The target is a protein-tyrosine phosphatase from an insect (Endopterygota), possibly just one domain of it. The site covers a helix, neighboring strands and their loops, including a serine-rich one.

Target sequence: MSSRRWFWPTISGIEAEKLLMERGVDCSFLARPSSSNPGDFTLSVRRNGEVTHIKIQNSGDFYDLYGGEKFATLSELVQYYMENQGQLKEKNGEIIELKYPLNCADPTTERSEV

Starting nanobody: QVQLVETGGGLVQAGGSLRLSCAASGNLADFNRTGWYRQAPGKQRELVAAIYNDGTTNYADSVQGRFTISRDNAKNAVYLQMNSLTPEDTAVYFCNARIFNDDLNDDTVDYWGQGTQVTVSS

Modelled complex:
């Protein structure tokens, strides 16, 4: 894990949906702050031509998706679900895949990092 | 409780056009997004077109340039103009209205119509 460029600090759920539909492909994702639960986060993921929003719990001691594996940091959570395809599911049982982070613009990220 | 009713489906020859209408019992301006989904036999339901309150639209790649979604707030209706139809457009078409619950930020509430059949013959 070399950066959190997939984190968008100031967008809403509607803005994330429009952004992923405009610039993303299926399995593109980003993370954003929750406006309803300060300190919490949300994954917005494009799947099957549309966007789903998944709540990230911040318990104070760990991060999780209201169940499943627990992580010390948001970055570890994201890395885990990117590396372990098939572990993230919708309520209907369909698998959500995190493959392609949609990166927040930063001029220094257009080069390879050491 | 919002009810959505689709009309305008039917049988059409390839190359033809249809216009679907979706009427709502509630005010469509209260929804953040309205749109059309379709489900062909043996396939998963897919988003066809969506329109947001600010007029932003999104389309599935398979319909881009052929289909146009629009909203008429005065008539409280959403439309899907379907041109250059092919047999692969054959499906049940569902109207959808979505609210992004700003109090929850991470949840959506979706309302669905019963669907209208579109059949495109070769």
């Amino acid at each position: 894990m070399s950066s959190r460029r997939w984190f968008w600090p100031t967008i809403s759920g509607i803005e994330a949906e429009k952004l992923l539909m405009e610039r993303g492909v299926d399995c593109s994702f980003l993370a954003r702050p929750s406006s309803s639960n300060p300190g919490d986060f949300t994954l917005s993921v494009r799947r099957n031509g549309e966007v789903t929003h998944i709540k990230i719990q911040n318990s104070g001691d760990f991060y999780d998706l209201y169940g499943g594996e627990k992580f010390a940091t948001l970055s570890e959570l994201v890395q885990y679900y990117m590396e372990n395809q098939g572990q993230l599911k919708e309520k209907n049982g369909e698998i959500i895949e995190l493959k392609y982070p949609l990166n927040c613009a930063d001029p220094t990220t257009e080069r390879s990092e050491v | 409780q919002v009810q959505l009713v689709e009309t305008g489906g039917g049988l059409v020859q390839a190359g033809g056009s249809l216009r679907l209408s979706c009427a709502a019992s509630g005010n469509l301006a209260d929804f953040n997004r309205t749109g059309w989904y379709r489900q062909a036999p043996g396939k998963q339901r897919e988003l066809v077109a969506a329109i947001y309150n600010d007029g932003t639209t999104n389309y599935a790649d398979s319909v881009q340039g052929r289909f146009t979604i629009s909203r008429d707030n005065a008539k409280n209706a959403v439309y899907l103009q379907m041109n250059s139809l092919t047999p692969e457009d054959t499906a049940v078409y569902f109207c959808n209205a979505r609210i992004f619950n700003d109090d929850l930020n991470d949840d959506t509430v979706d309302y669905w119509g019963q669907g209208t059949q579109v059949t495109v013959s070769s």

All structures and outcomes here are computed, with binding judged by a predicted interface score rather than by experiment. Numbering runs sequentially along each chain, not by an antibody scheme. Every replacement is in the nanobody, and each mutant is built on and compared with the baseline, the best design so far.

The first mutant is Asp54Leu in CDR2, where the aspartate forms a salt bridge with the target's Lys18. It is far inferior by the score. No reliable pose emerges, so one can only infer that leucine is a poor substitute beside this charged part of the helix.

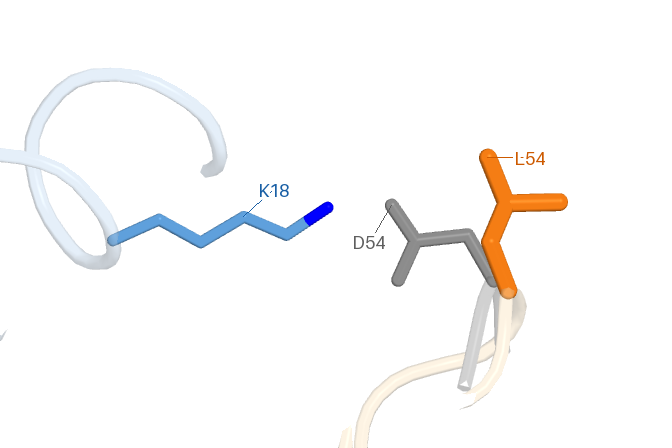
Asp54Leu near the target's Lys18, with the old side chain gray, the new one orange and target residues blue. Here and below, any dashes link polar atoms that lie close in one sampled model; a bond that most other predictions lack is treated as absent in the text.

Leu104Ile alters a CDR3 residue that only brushes the target's Ser36 and Lys55. The score is essentially unchanged. Isoleucine makes no consistent contact, so exchanging these similar side chains probably matters little.

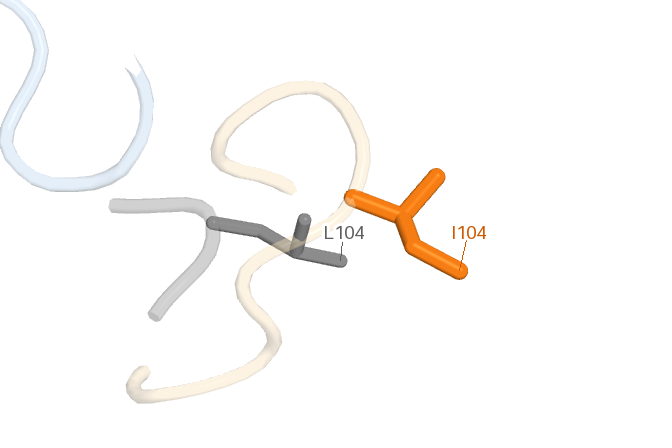
Leu104Ile, with no target residue close enough to draw.

Tyr52Arg replaces a CDR2 ring that lies against the target's Ile14, Glu17 and Lys18 and hydrogen-bonds to Glu17. This mutant is expected to be a weaker binder. Its pose is uncertain. Arginine could in principle pair with Glu17, but it likely packs less well and brings positive charge near Lys18.

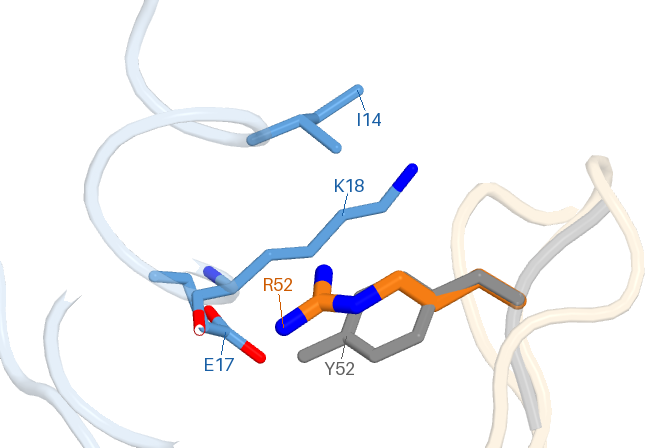
Tyr52Arg beside the target's Ile14, Glu17 and Lys18.

Asp102Glu + Asp107Arg changes two CDR3 acids: the first grazes the target's Ser35 and Ser36, and the second pairs with its Lys55. By the score, the mutant is inferior. Glu102 hydrogen-bonds to Ser35, while Arg107 sits near the target's Lys91. Trading a salt bridge for repulsion is a plausible cause, though neither replacement is tested alone.

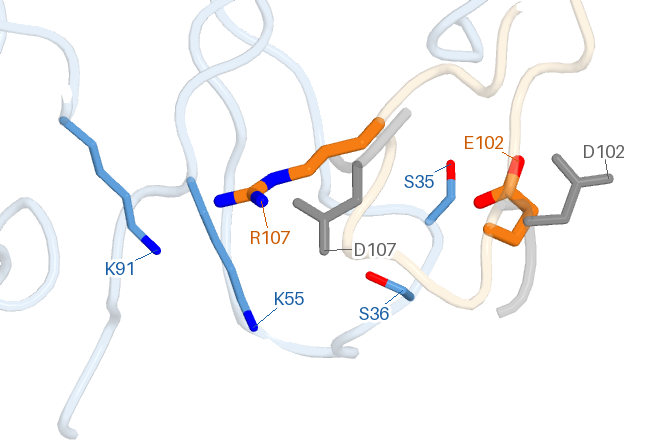
Asp102Glu + Asp107Arg with the target's Ser35, Ser36, Lys55 and Lys91.

In Asn105Glu, the original CDR3 residue has just a glancing contact with the target's Ser36. Predicted binding stays about level. Glutamate rests against the target's Lys55, but evidently to little net benefit.

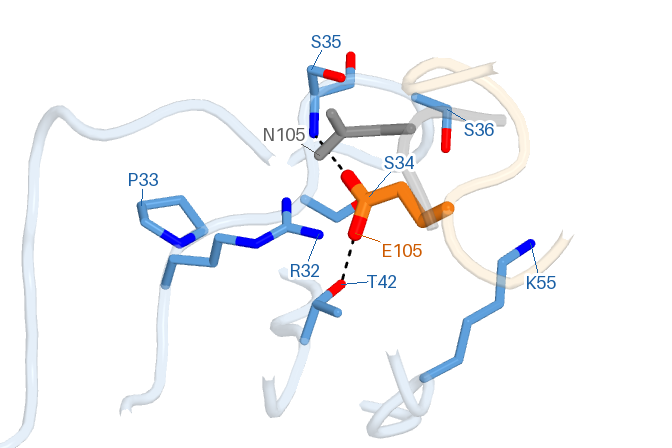
Asn105Glu with the target's Ser36, Lys55 and nearby residues.

Phe31Tyr + Leu104Gly combines a CDR1 position lacking steady contact with the leucine that brushes the target's Ser36 and Lys55. The pair is superior by the score and becomes the baseline. Tyr31 still makes no steady contact and Gly104 only skims the target's His53 and Lys55, but the pose shifts. The binder's Thr56 reaches the target's Ile14, framework Asp61 pairs with the target's Arg46, and the Asp102 backbone hydrogen-bonds to the target's Arg32.

Meanwhile, the binder's Asn32 leaves Ile14, and its Tyr52 and Asp54 let go of Lys18, so that salt bridge is dispensable in this pose. Glycine's flexibility may let CDR3 settle differently, but the credit belongs to the pair.

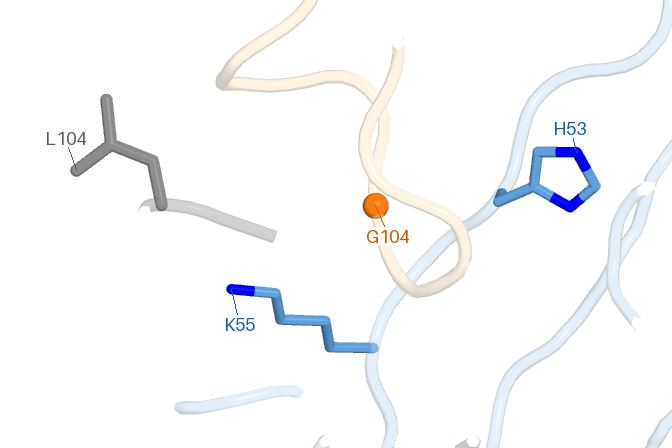
Leu104Gly near the target's His53 and Lys55.

Next comes Asn101Asp + Asp103Leu. Asn101 lightly touches the target's Ser36, while Asp103 hydrogen-bonds to its Ser34, Ser36 and Thr42 and to the serine loop's backbone. A weaker binder is expected. Neither new residue holds a contact, and the pose shifts, losing the Thr56 and Asp61 contacts. Leucine cannot accept hydrogen bonds through its side chain, which makes it the likelier culprit.

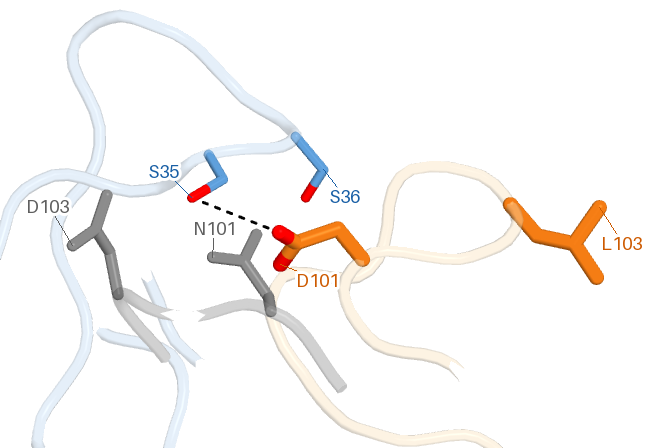
Asn101Asp + Asp103Leu near the target's Ser35 and Ser36.

Arg98Glu + Asp106Ile involves CDR3 residues in marginal contact with the target's Glu50 and Lys91, respectively. The result is greatly inferior by the score, with no dependable pose. Such light contacts hardly explain it, although Glu98 might repel the target's Glu50 and Glu17, both salt-bridge partners of Arg98 in the starting design.

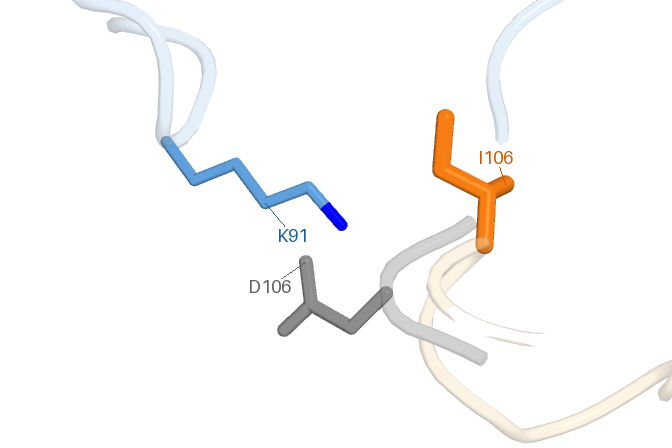
Asp106Ile near the target's Lys91.

With Phe100Asp + Asp102Ser, the outgoing ring packs against the target's Ile14, Glu17 and His53, and the outgoing acid bonds to its Gly13, Arg32 and Ser35. The score rates this mutant inferior. Asp100 hydrogen-bonds to the target's Ser12 and the backbone of Gly13 and Ile14, Ser102 only grazes the serine loop, and the pose moves. The new bonds apparently cannot make up for the lost ring and Arg32 salt bridge.

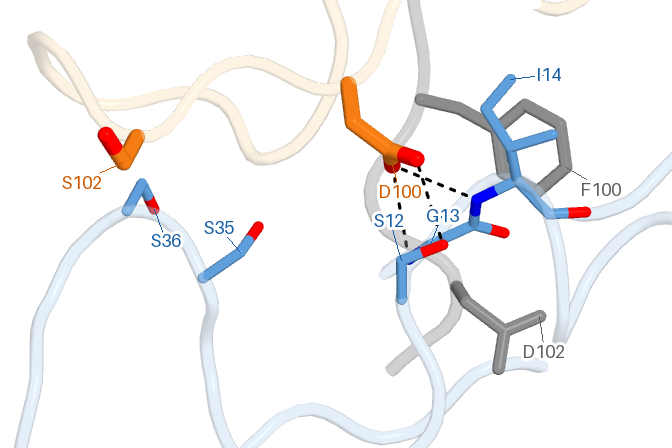
Phe100Asp + Asp102Ser with the target's Ser12, Gly13, Ile14, Ser35 and Ser36.

Tyr52Arg + Asp103Asn replaces the tyrosine contacting the target's Ile14 and Glu17 and the aspartate bonded to its serine loop. It is expected to be a much weaker binder, and no credible pose is found. Arginine was unfavorable alone on the earlier baseline. Asparagine may add to the harm, since a neutral amide accepts hydrogen bonds less strongly than a carboxylate.

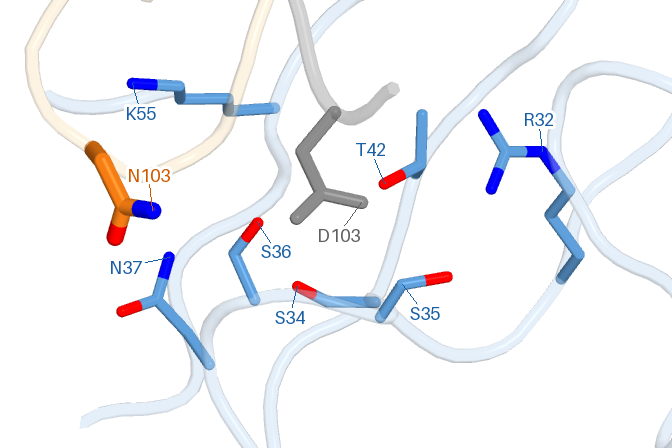
Asp103Asn among the target's Arg32, Ser34, Ser35, Ser36, Thr42 and Lys55.

Arg98Leu + Asp102Thr removes a faint contact with the target's Glu50 and the acid paired with its Arg32. This one is far inferior by the score. Without a trustworthy pose, the cause stays open, but both replacements erase a charge that complements the nearby target surface.

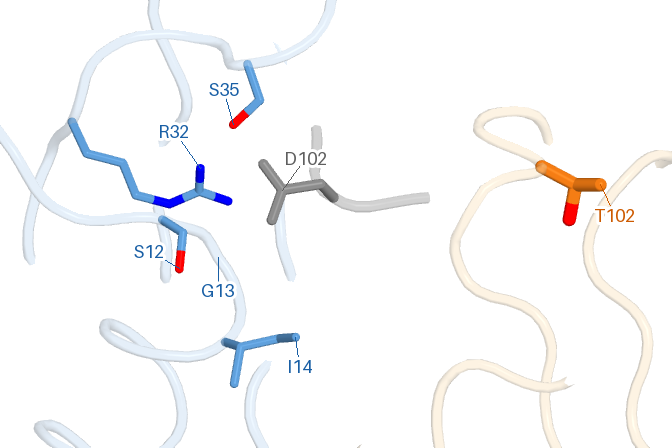
Asp102Thr near the target's Gly13, Ile14, Arg32 and Ser35.

Asn58Tyr enlarges a CDR2 residue resting on the target's Met21. The mutant is expected to bind more weakly. Tyrosine still meets Met21, but the pose shifts and the binder's Leu47, Thr56 and Asp61 lose their contacts with the target's Glu50, Ile14 and Arg46. The ring may be too bulky for the baseline's arrangement.

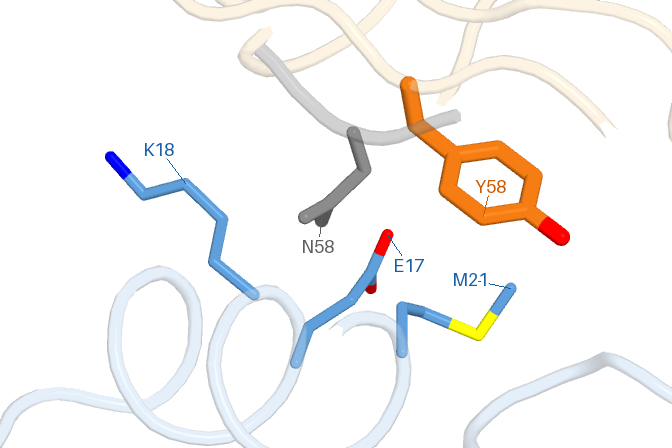
Asn58Tyr beside the target's Glu17, Lys18 and Met21.

Asp102Tyr, on its own, replaces the acid that salt-bridges to the target's Arg32 and hydrogen-bonds to its Ser35 and Gly13 backbone. It is expected to be a stronger binder and is carried forward as the baseline. Tyrosine packs against the target's Gly13, Ile14 and His53 while keeping the backbone hydrogen bond to Arg32. The binder's Asp103 gains a bond to Ser35, and CDR2 adds contacts along the helix. Covering the surface between helix and strand seems worth more than the salt bridge, and serine or threonine would offer little such coverage.

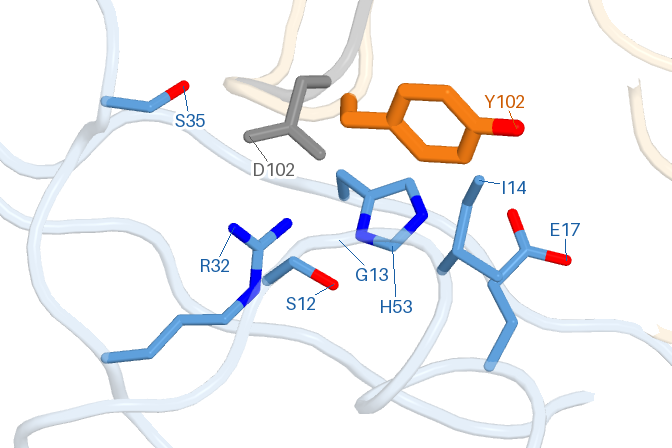
Asp102Tyr with the target's Gly13, Ile14, Arg32, Ser35 and His53.

Phe100Gly strips away a ring that now leans on the target's His53. By the score it is inferior. Glycine makes no stable contact, and the binder's Asp54 and Thr56 come off the target's Ile14, suggesting that the ring also helps position the rest of the interface.

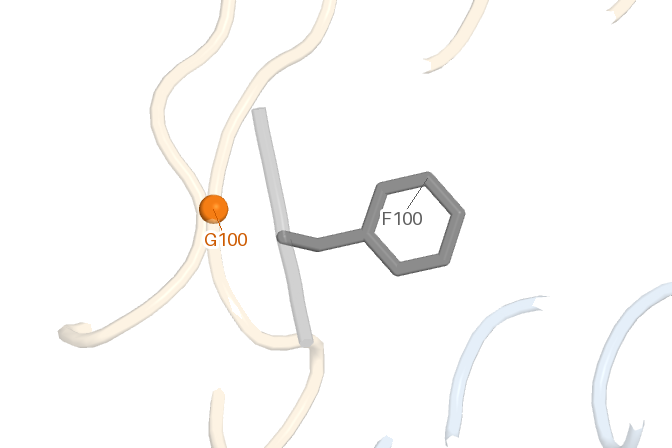
Phe100Gly, with no target residue within drawing range.

Phe100Tyr adds a hydroxyl to that same ring on the target's His53. A much weaker binder is expected. Tyrosine packs against the target's Gly13, Ile14 and His53 and makes several hydrogen bonds, but the pose shifts, breaking the binder's Arg33 salt bridge to Glu50 and the Asp54 and Thr56 contacts with Ile14. It may compete for the patch Tyr102 occupies. More contacts at one residue need not improve the whole.

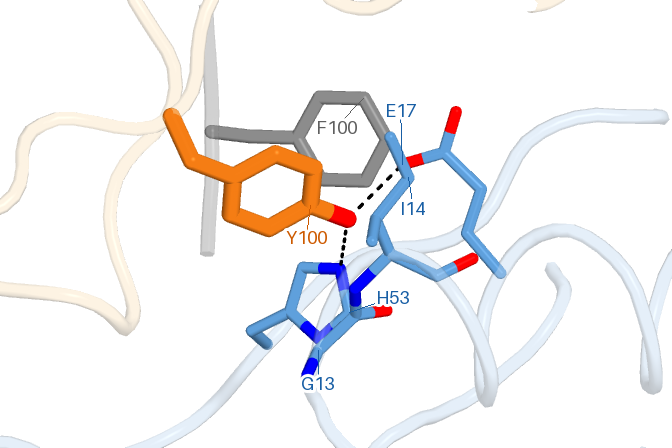
Phe100Tyr with the target's Gly13, Ile14, Glu17 and His53.

Asn101Gln lengthens a side chain that scarcely reaches the target's His53. The mutant proves far inferior by the score. Glutamine has no lasting contact and the nanobody docks differently. The contacts do not explain this, though asparagine may help shape the loop.

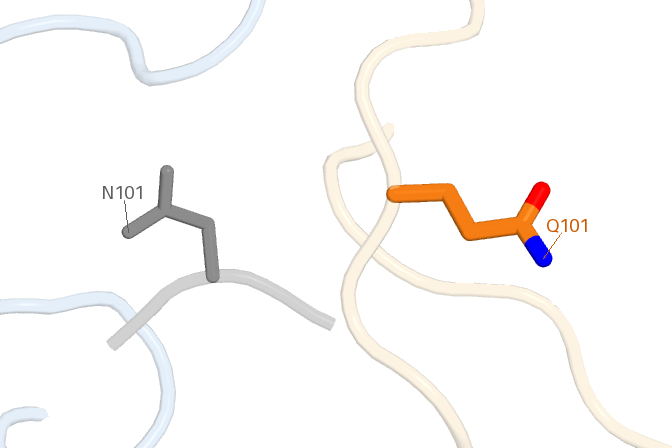
Asn101Gln, with no target residue near enough to show.

Tyr102Trp + Asn105His changes the ring on the target's Gly13, Ile14 and His53, plus a residue at the fringe of His53. It is expected to be a far weaker binder. In a different pose, Trp102 merely brushes the target's Ser36 and His105 its Lys55. Tryptophan may not fit where tyrosine does, but histidine could share the blame.

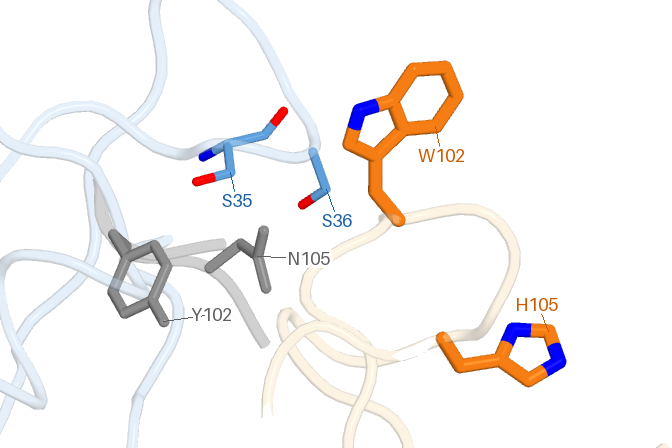
Tyr102Trp + Asn105His near the target's Ser35 and Ser36.

The best design overall carries Phe31Tyr + Asp102Tyr + Leu104Gly. It is far superior to the start by the score, although its predicted interface is only moderately confident.

Final nanobody: QVQLVETGGGLVQAGGSLRLSCAASGNLADYNRTGWYRQAPGKQRELVAAIYNDGTTNYADSVQGRFTISRDNAKNAVYLQMNSLTPEDTAVYFCNARIFNYDGNDDTVDYWGQGTQVTVSS

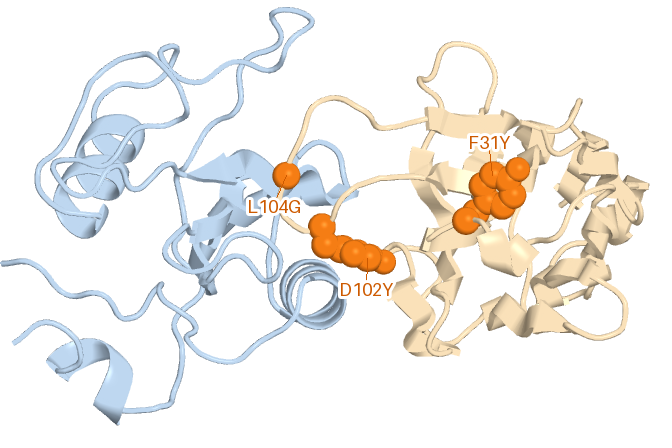
The final complex, with the target pale blue, the binder pale orange and the side chains that differ from the start as orange spheres.

For this target, the predictions favor aromatic packing surrounded by well-matched polar groups. The binder's Tyr102 covers the target's Gly13, Ile14 and His53, Phe100 adds to the packing on His53, and Tyr52 holds Ile14 and Glu17. The target's serine loop suits a small hydrogen-bond acceptor, Asp103, and the neighboring Gly104 is favored at least together with Tyr31. Around these, the binder's Arg33 and Arg98 pair with the target's Glu50, Asp61 with its Arg46, and Asp106 with its Lys91.

The predictions argue against arginine at binder position 52, leucine at 54, a bulky ring at 58, glycine or tyrosine at 100, and glutamine at 101. With less certainty, because those replacements come in pairs, they also disfavor removing or reversing the charges at 98, 103, 106 and 107, and enlarging Tyr102 to tryptophan.